The target is a prephenate dehydratase domain-containing protein from Halobacteria.

Target sequence: MAKIAYEGPDGTASEEVAAENITDSGKVQGVRIRLEDESFIHLPYTRVYWIRMSEEEGRVDYSSA

Starting nanobody, numbered sequentially along the chain: EVQLVESGGGLVQAGGSLRLSCAASGFFGSFPMMGWYRQAPGKQRVVVASITNFGYIDYANSVKGRFTISRDNAKNTVYLQMNSLKPEDTAVYYCARIGFEGGKLVLSWGQGTQVTVSS

A model of the two together, with the target as the first chain:
């Protein structure tokens, strides 16, 4: 699960969703969050405060030679 | 490929200070979201601090007021200034990046740097 905190219309808001439900919106620099009820929240990057992901969702970036 | 290389760890007495550095390479332009995780012996790796491209900063409650995250865009480097260190801060510290690759959210981190705080 991932958690995302952002500036909503009524102040700070957060969502906890599977990481695959947080995606880049493509042509607009922003985030698309898919909720359990299949609704969507669209945010510009400037409204995202932080994203937290669990340890098991992480990977080591390469540099082993 | 993105590379994250941590440095600055070591042994320090309680009450002391250390400054961790994370050199990042392979980004296209600016850092999306950078931060620090840590893993104490026998525990899960957890977030310590994060900083976004737009200057939003967040800290775990356990380090608020003692740790300061910052970055130097000219050097593509993120820092963690750790003051008033306690034995419970003993952990391997990992520089972390959260960003989008192919539209998909990805968390990446390096090999870690050991911080040991003796009582």
């Amino acid at each position: 699960m991932a958690k995302i905190a952002y500036e909503g219309p009524d102040g700070t808001a957060s969502e906890e969703v599977a990481a695959e439900n947080i995606t880049d919106s493509g042509k607009v620099q922003g985030v698309r969050i898919r909720l359990e009820d299949e609704s969507f929240i669209h945010l510009p990057y400037t409204r995202v405060y932080w994203i937290r992901m669990s340890e098991e969702e992480g990977r080591v970036d390469y540099s082993s030679a | 490929e993105v590379q994250l290389v941590e440095s600055g760890g070591g042994l320090v007495q309680a009450g002391g200070s250390l400054r961790l550095s994370c050199a990042a390479s392979g980004f296209f332009g600016s850092f999306p979201m950078m931060g620090w995780y840590r893993q104490a012996p026998g525990k899960q790796r957890v977030v310590v601090a994060s900083i976004t491209n737009f200057g939003y900063i967040d800290y775990a409650n356990s380090v608020k007021g003692r740790f300061t995250i910052s970055r130097d865009n000219a050097k593509n480097t993120v820092y963690l200034q750790m003051n008033s260190l306690k034995p419970e801060d003993t952990a391997v510290y990992y520089c972390a990046r959260i960003g989008f690759e192919g539209g998909k959210l990805v968390l990446s981190w390096g090999q870690g740097t050991q911080v040991t705080v003796s009582s």

All structures and outcomes here reflect a model's prediction of the interface, and none is a laboratory measurement.

## Mutant 1

What does T52F+Y56W do in the binder's CDR2?

Predicted binding is weaker, so the starting design remains the parent sequence. Binder F52 reaches target W50, but W56 keeps only target Y49, losing the tyrosine's contact with V48 and its hydrogen bond to the T46 backbone. Some framework contacts also disappear, and either swap could be responsible.

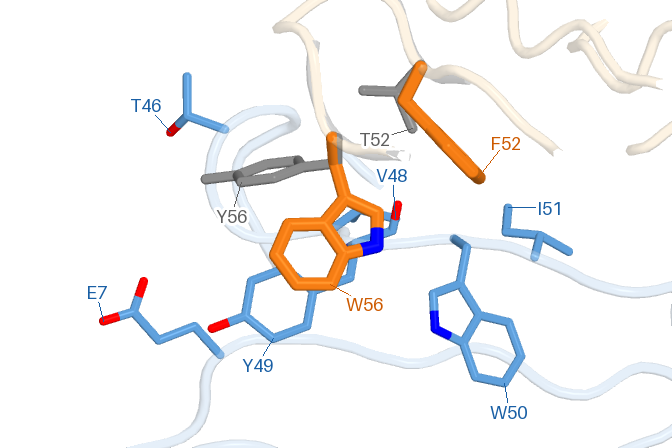
T52F+Y56W near target T46, V48, Y49 and W50, with old side chains gray, new ones orange and target residues blue. Only one of the repeated predictions is pictured each time, with dashes for its possible hydrogen bonds; the text counts only contacts that most of the models share.

## Mutant 2

How does the binder respond to S30R+F54H?

Predicted binding is about the same, and neither swap is kept. Unlike serine, R30 in CDR1 engages the target, forming a salt bridge with D24, lying against Y45 and hydrogen bonding to the V28 backbone. Binder H54 covers target Y45 and T46 as phenylalanine does, while binder W109 loses a backbone hydrogen bond to target D61.

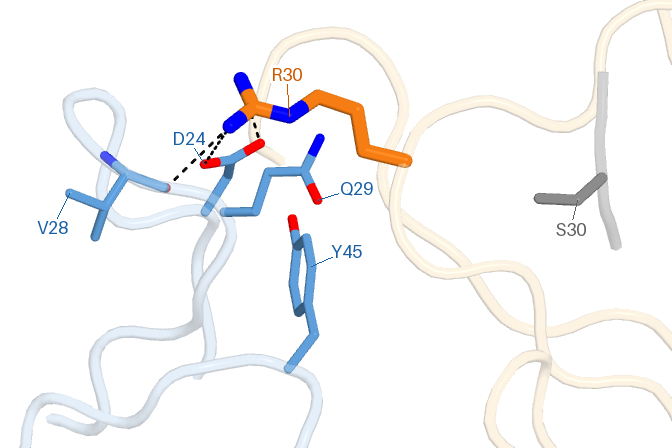
S30R near target D24, V28 and Y45, with the old binder laid onto the new pose.

## Mutant 3

What follows from P32Y in CDR1?

Predicted binding is stronger, and P32Y enters the parent sequence. The contacts do not explain why: neither residue touches the target steadily, and a few interactions elsewhere are lost. Removing proline may let the loop settle differently.

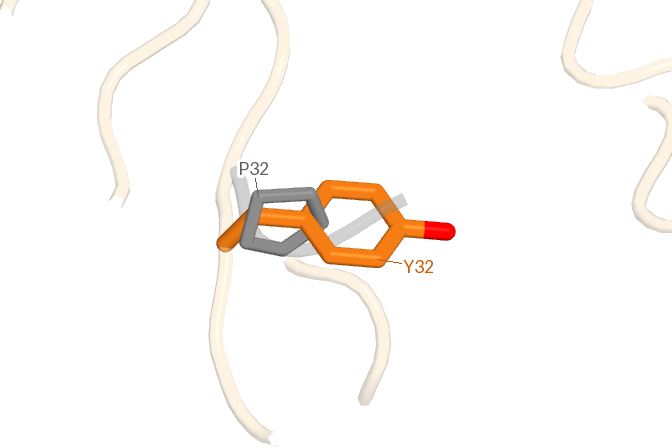
P32Y, with no target residue close enough to be drawn.

## Mutant 4

How does L105W+V106Q fare in CDR3?

The pair weakens predicted binding and is dropped. Binder W105 retains leucine's contacts with target I22, I51 and M53, adding V31 and a hydrogen bond to the I22 backbone. Binder Q106 loses valine's glancing contacts. The pose shifts, however, separating binder F100 from target I22 and V31 and breaking binder E101's salt bridge with target R59. The large indole may crowd this hydrophobic patch.

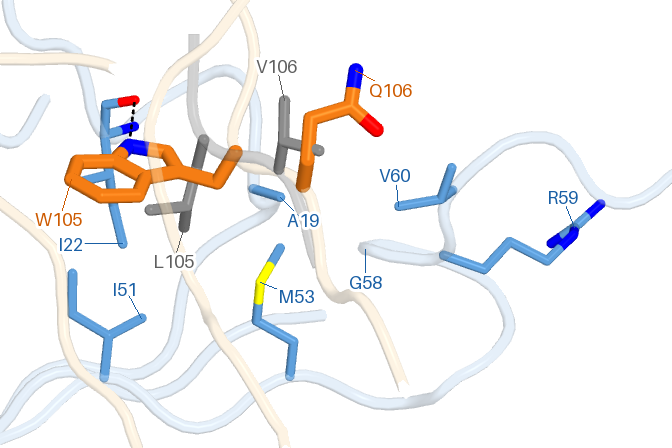
L105W+V106Q beside target I22, I51, M53 and R59.

## Mutant 5

What does S30R do by itself?

Predicted binding is essentially unchanged, so serine stays. In the current parent sequence, binder S30 already rests on target Y45. Arginine adds a salt bridge to target D24 and hydrogen bonds to Y45 and the G26 backbone, but these may only repay the cost of desolvating and ordering a long, charged side chain.

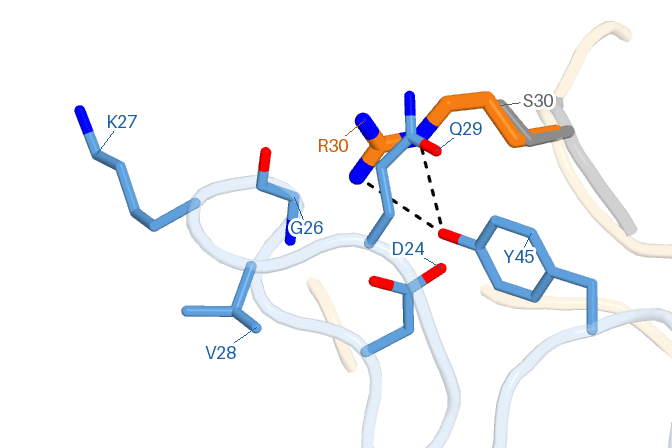
S30R among target D24, G26 and Y45.

## Mutant 6

What is the effect of Y56M+L107Q, spanning CDR2 and CDR3?

This mutant has stronger predicted binding, and both swaps carry forward. Binder M56 holds onto target Y49 without tyrosine's hydrogen bond to T46. Binder Q107 keeps target M53 but gives up leucine's contact with G58 and backbone bond to R59. Target R59 also loses its bonds to binder E101 and W109 and ends up near the like-charged binder R45. These changes look like losses and leave the gain unexplained.

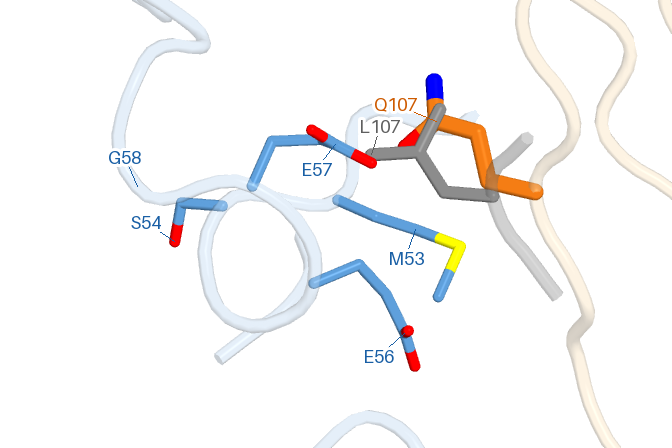
L107Q alongside target M53, E57 and G58.

## Mutant 7

What happens when F31S puts a small polar residue in CDR1?

Predicted binding becomes much weaker, and F31 stays. In the parent sequence its ring lies against target Y45 and V48, whereas serine finds no lasting contact. The pose shifts and binder Y32 meets target Y45 and I51, apparently without making up for the missing ring.

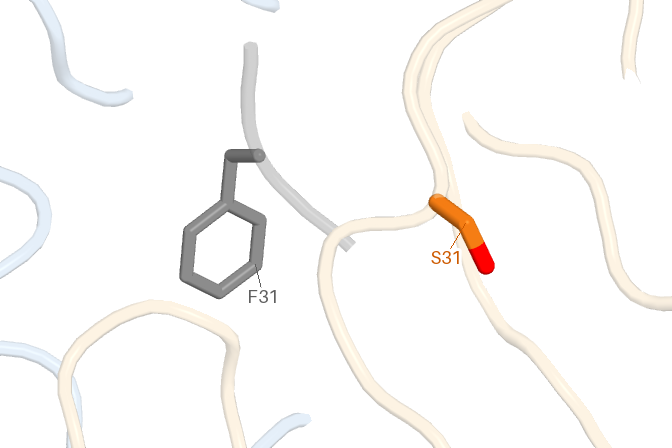
F31S, with the old binder laid onto the new pose and no target residue near enough to draw.

## Mutant 8

What comes of adding two hydroxyls to the binder with F31Y+F54Y?

The result is weaker predicted binding, so both phenylalanines remain. Binder Y31 keeps target Y45 and V48 and adds I51, while binder Y54 still meets target Y45 and T46. The contacts offer no clear cause, though partly burying a hydroxyl without a partner could be costly at either site.

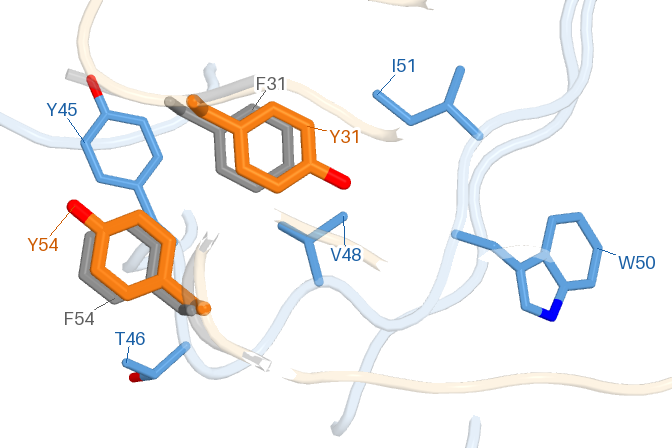
F31Y+F54Y against target Y45, T46, V48 and I51.

## Mutant 9

How does D58P+F100Y compare with the parent sequence?

Predicted binding is far weaker, with no reliable placement of the binder, and the mutant is discarded. In the parent sequence, binder D58 touches target W50 and pairs with R52, while binder F100 sits on target I22, T23, D24 and V31. Proline removes the charge and constrains the backbone, a plausible cause, but the tyrosine may contribute.

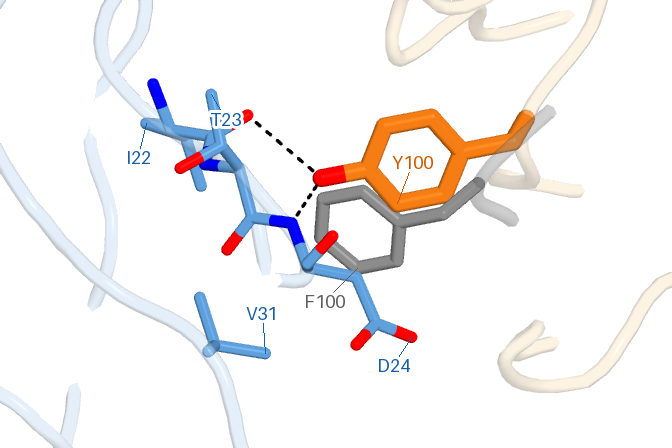
F100Y with target I22, T23, D24 and V31.

## Mutant 10

Where does F31M+D58F leave the binder?

Its predicted binding is much weaker, and neither swap survives. Binder M31 preserves the contacts with target Y45 and V48. Binder F58 still touches target W50 but cannot form the salt bridge with R52, which also loses binder V47 and S50. Stranding that arginine is a likely cost, although the methionine's share is unknown.

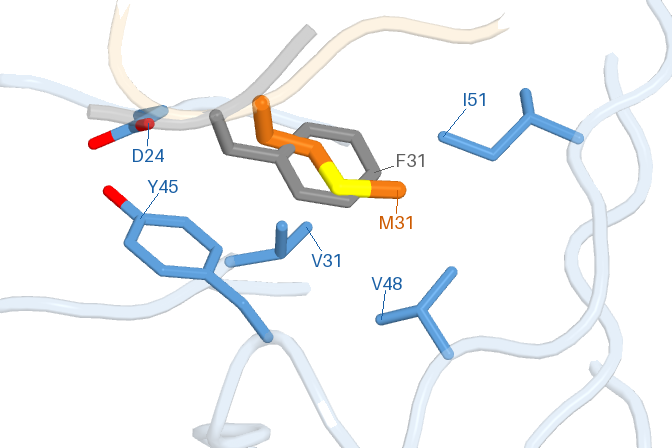
F31M near target Y45, V48 and I51.

## Mutant 11

What do the swaps S30D+L105Y do together?

They weaken predicted binding sharply and are set aside. No dependable pose emerges, so the new contacts cannot be read. Binder D30 might repel target D24, which arginine reaches from the same position, and binder Y105 might fit poorly where leucine meets target I22, I51 and M53.

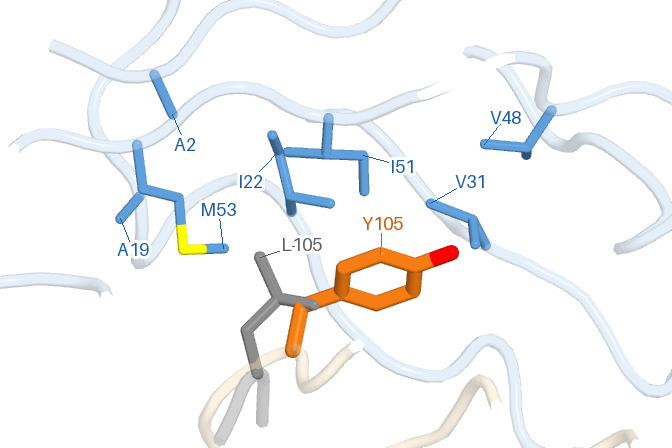
L105Y amid target A19, I22, I51 and M53.

## Mutant 12

How does the larger ring of F31W perform?

Predicted binding holds about level, and the parent sequence keeps F31. Tryptophan preserves the contacts with target Y45 and V48 and reaches I51, while binder M33 loses its own contact with that isoleucine. The site seems to accommodate a bigger aromatic without rewarding it.

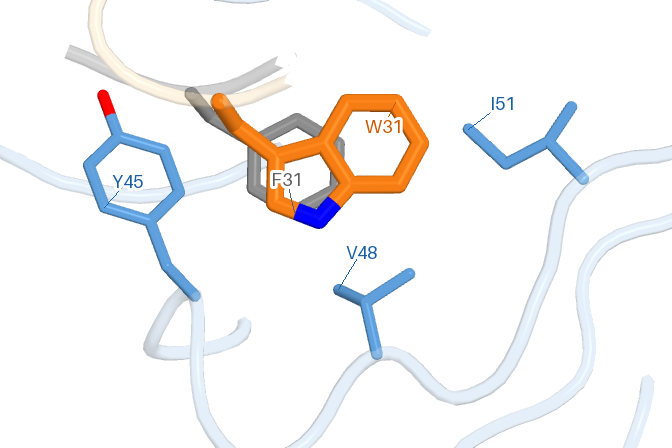
F31W beside target Y45, V48 and I51.

## Mutant 13

What if F31A leaves just a methyl group there?

Much weaker predicted binding follows, and the swap is rejected. Alanine loses target Y45 and V48, which binder Y32 takes up, and binder S30 also lets go of target Y45. Since alanine and serine fare alike, the missing ring probably matters more than serine's polarity.

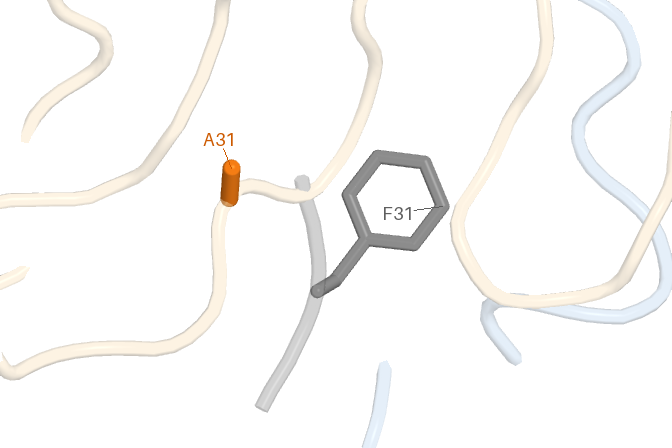
F31A, with the old binder overlaid on the new pose and no target residue within drawing range.

## Mutant 14

What does F100V change in CDR3?

It makes predicted binding weaker, so F100 is retained. Phenylalanine spans target I22, T23, D24 and V31, but valine reaches only D24. The pose shifts and binder G103 loses its backbone hydrogen bond to target D24, suggesting that the ring also helps position the loop.

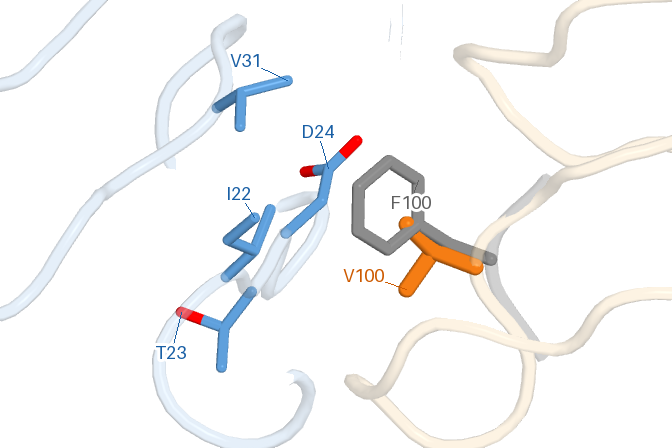
F100V facing target I22, T23, D24 and V31.

## Mutant 15

How does valine fare in CDR1, as F31V?

Predicted binding is far weaker, and the parent sequence stands. Binder V31 touches target Y45 but, unlike phenylalanine, misses V48. Hydrophobicity alone seems insufficient: the side chain apparently needs the reach to cover both.

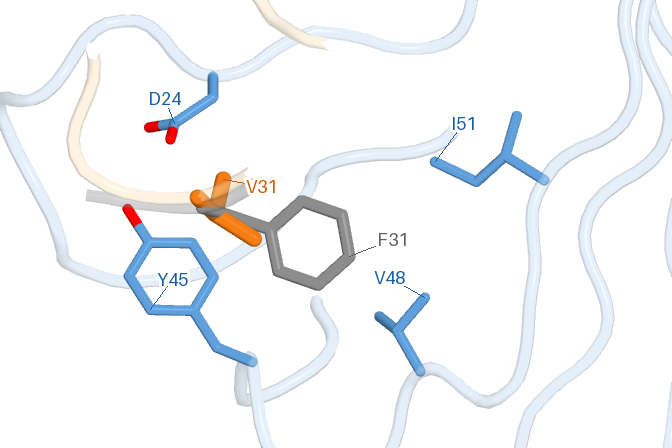
F31V near target Y45, V48 and I51.

## Mutant 16

What results from the chemically similar swaps D58E+I98L?

There is little change in predicted binding, and neither is adopted. Binder L98 meets target I51 and M53 just as isoleucine does, though binder Q107 loses M53. Binder E58 keeps target W50 but loses the R52 salt bridge. That bridge therefore seems dispensable here, perhaps because a negative charge remains nearby.

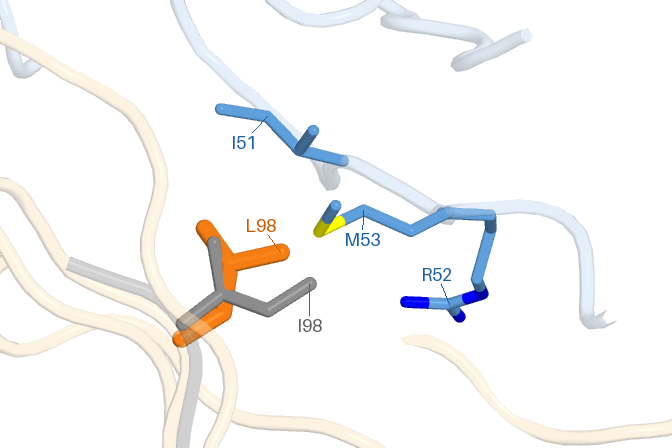
I98L next to target I51, R52 and M53.

## Mutant 17

How does the binder take D58N+F100G?

Its predicted binding weakens greatly, no convincing pose remains, and the pair is dropped. Asparagine removes the charge facing target R52, and glycine removes the ring covering target I22, T23, D24 and V31. Mutant 14 suggests that losing the ring matters, but the two effects cannot be separated here.

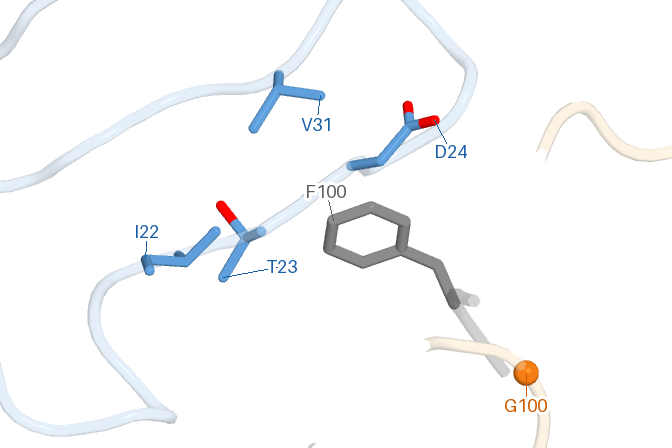
F100G with target I22, T23, D24 and V31, the mutant laid onto the earlier design's pose.

## Mutant 18

What does Y59N+F100Y bring?

Predicted binding is weaker, so the parent sequence is unchanged. Binder position 59 has no steady target contact before or after. Binder Y100 keeps target I22, T23 and D24 and hydrogen bonds to the I22 backbone, but loses V31. That may be a poor trade, or N59 may affect the binder indirectly.

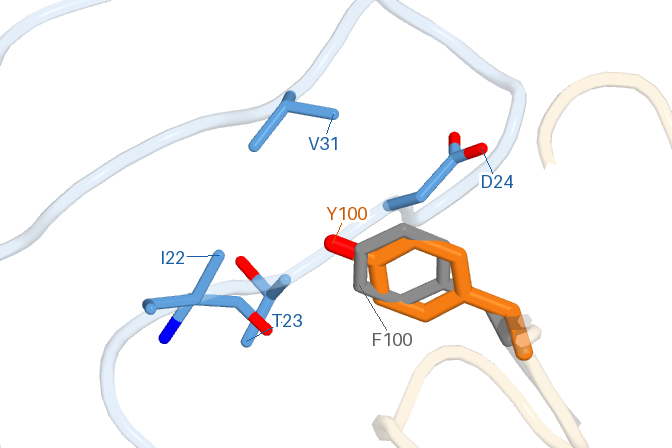
F100Y beside target I22, T23, D24 and V31.

## Mutant 19

What happens with M33Q+L105M, in CDR1 and CDR3?

Predicted binding is stronger, and both swaps are kept. Binder Q33 trades methionine's packing against target W50 and I51 for a hydrogen bond to the I51 backbone. Binder M105 retains target I22, I51 and M53 and extends to A19. An amide suits an exposed strand backbone and a flexible chain suits an uneven hydrophobic patch, so either swap may supply the gain.

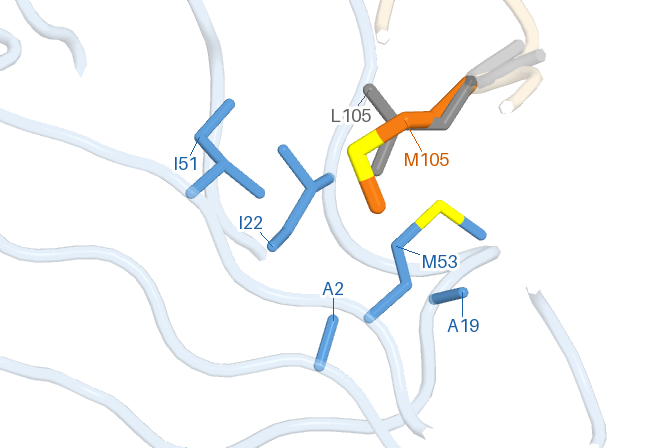
L105M among target A19, I22, I51 and M53.

## What this target wants

The best design carries P32Y+M33Q+Y56M+L105M+L107Q, and its predicted binding is much stronger than that of the starting nanobody.

Final sequence: EVQLVESGGGLVQAGGSLRLSCAASGFFGSFYQMGWYRQAPGKQRVVVASITNFGMIDYANSVKGRFTISRDNAKNTVYLQMNSLKPEDTAVYYCARIGFEGGKMVQSWGQGTQVTVSS

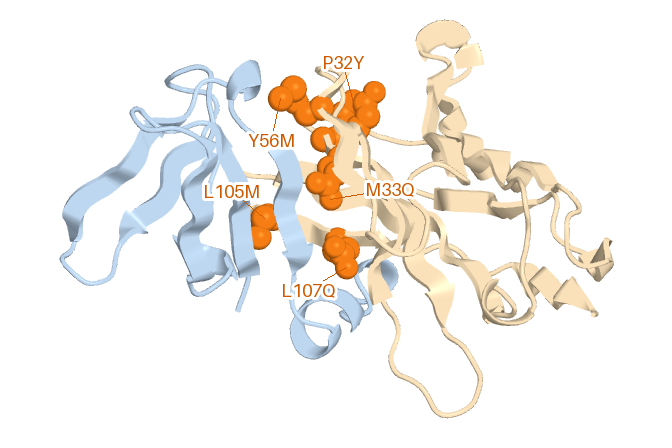
The whole final complex, with the target pale blue, the binder pale orange and side chains that differ from the start as orange spheres.

The predictions favor two aromatic anchors on the binder. Position 31 does best with phenylalanine or tryptophan across target Y45 and V48, and position 100 with phenylalanine over target I22, T23, D24 and V31. Nonpolar binder side chains fill out the interface: F54 on target Y45 and T46, M56 on Y49, I98 on I51 and M53, and M105 in the patch running from A19 and I22 to I51 and M53.

Among the binder's polar contacts, the predictions favor an acidic residue at 58 near target R52 and, in combination with M105, glutamine at 33 on the target's I51 backbone. They also favor binder Y32 and the pair M56 and Q107, for reasons the contacts do not reveal.

They argue most clearly against shrinking either aromatic anchor. On the less direct evidence of paired swaps, they also disfavor tyrosine at those anchors, a bulky aromatic at binder position 105 and loss of the negative charge at 58. Extra hydrogen bonds or salt bridges alone are no assurance of stronger predicted binding.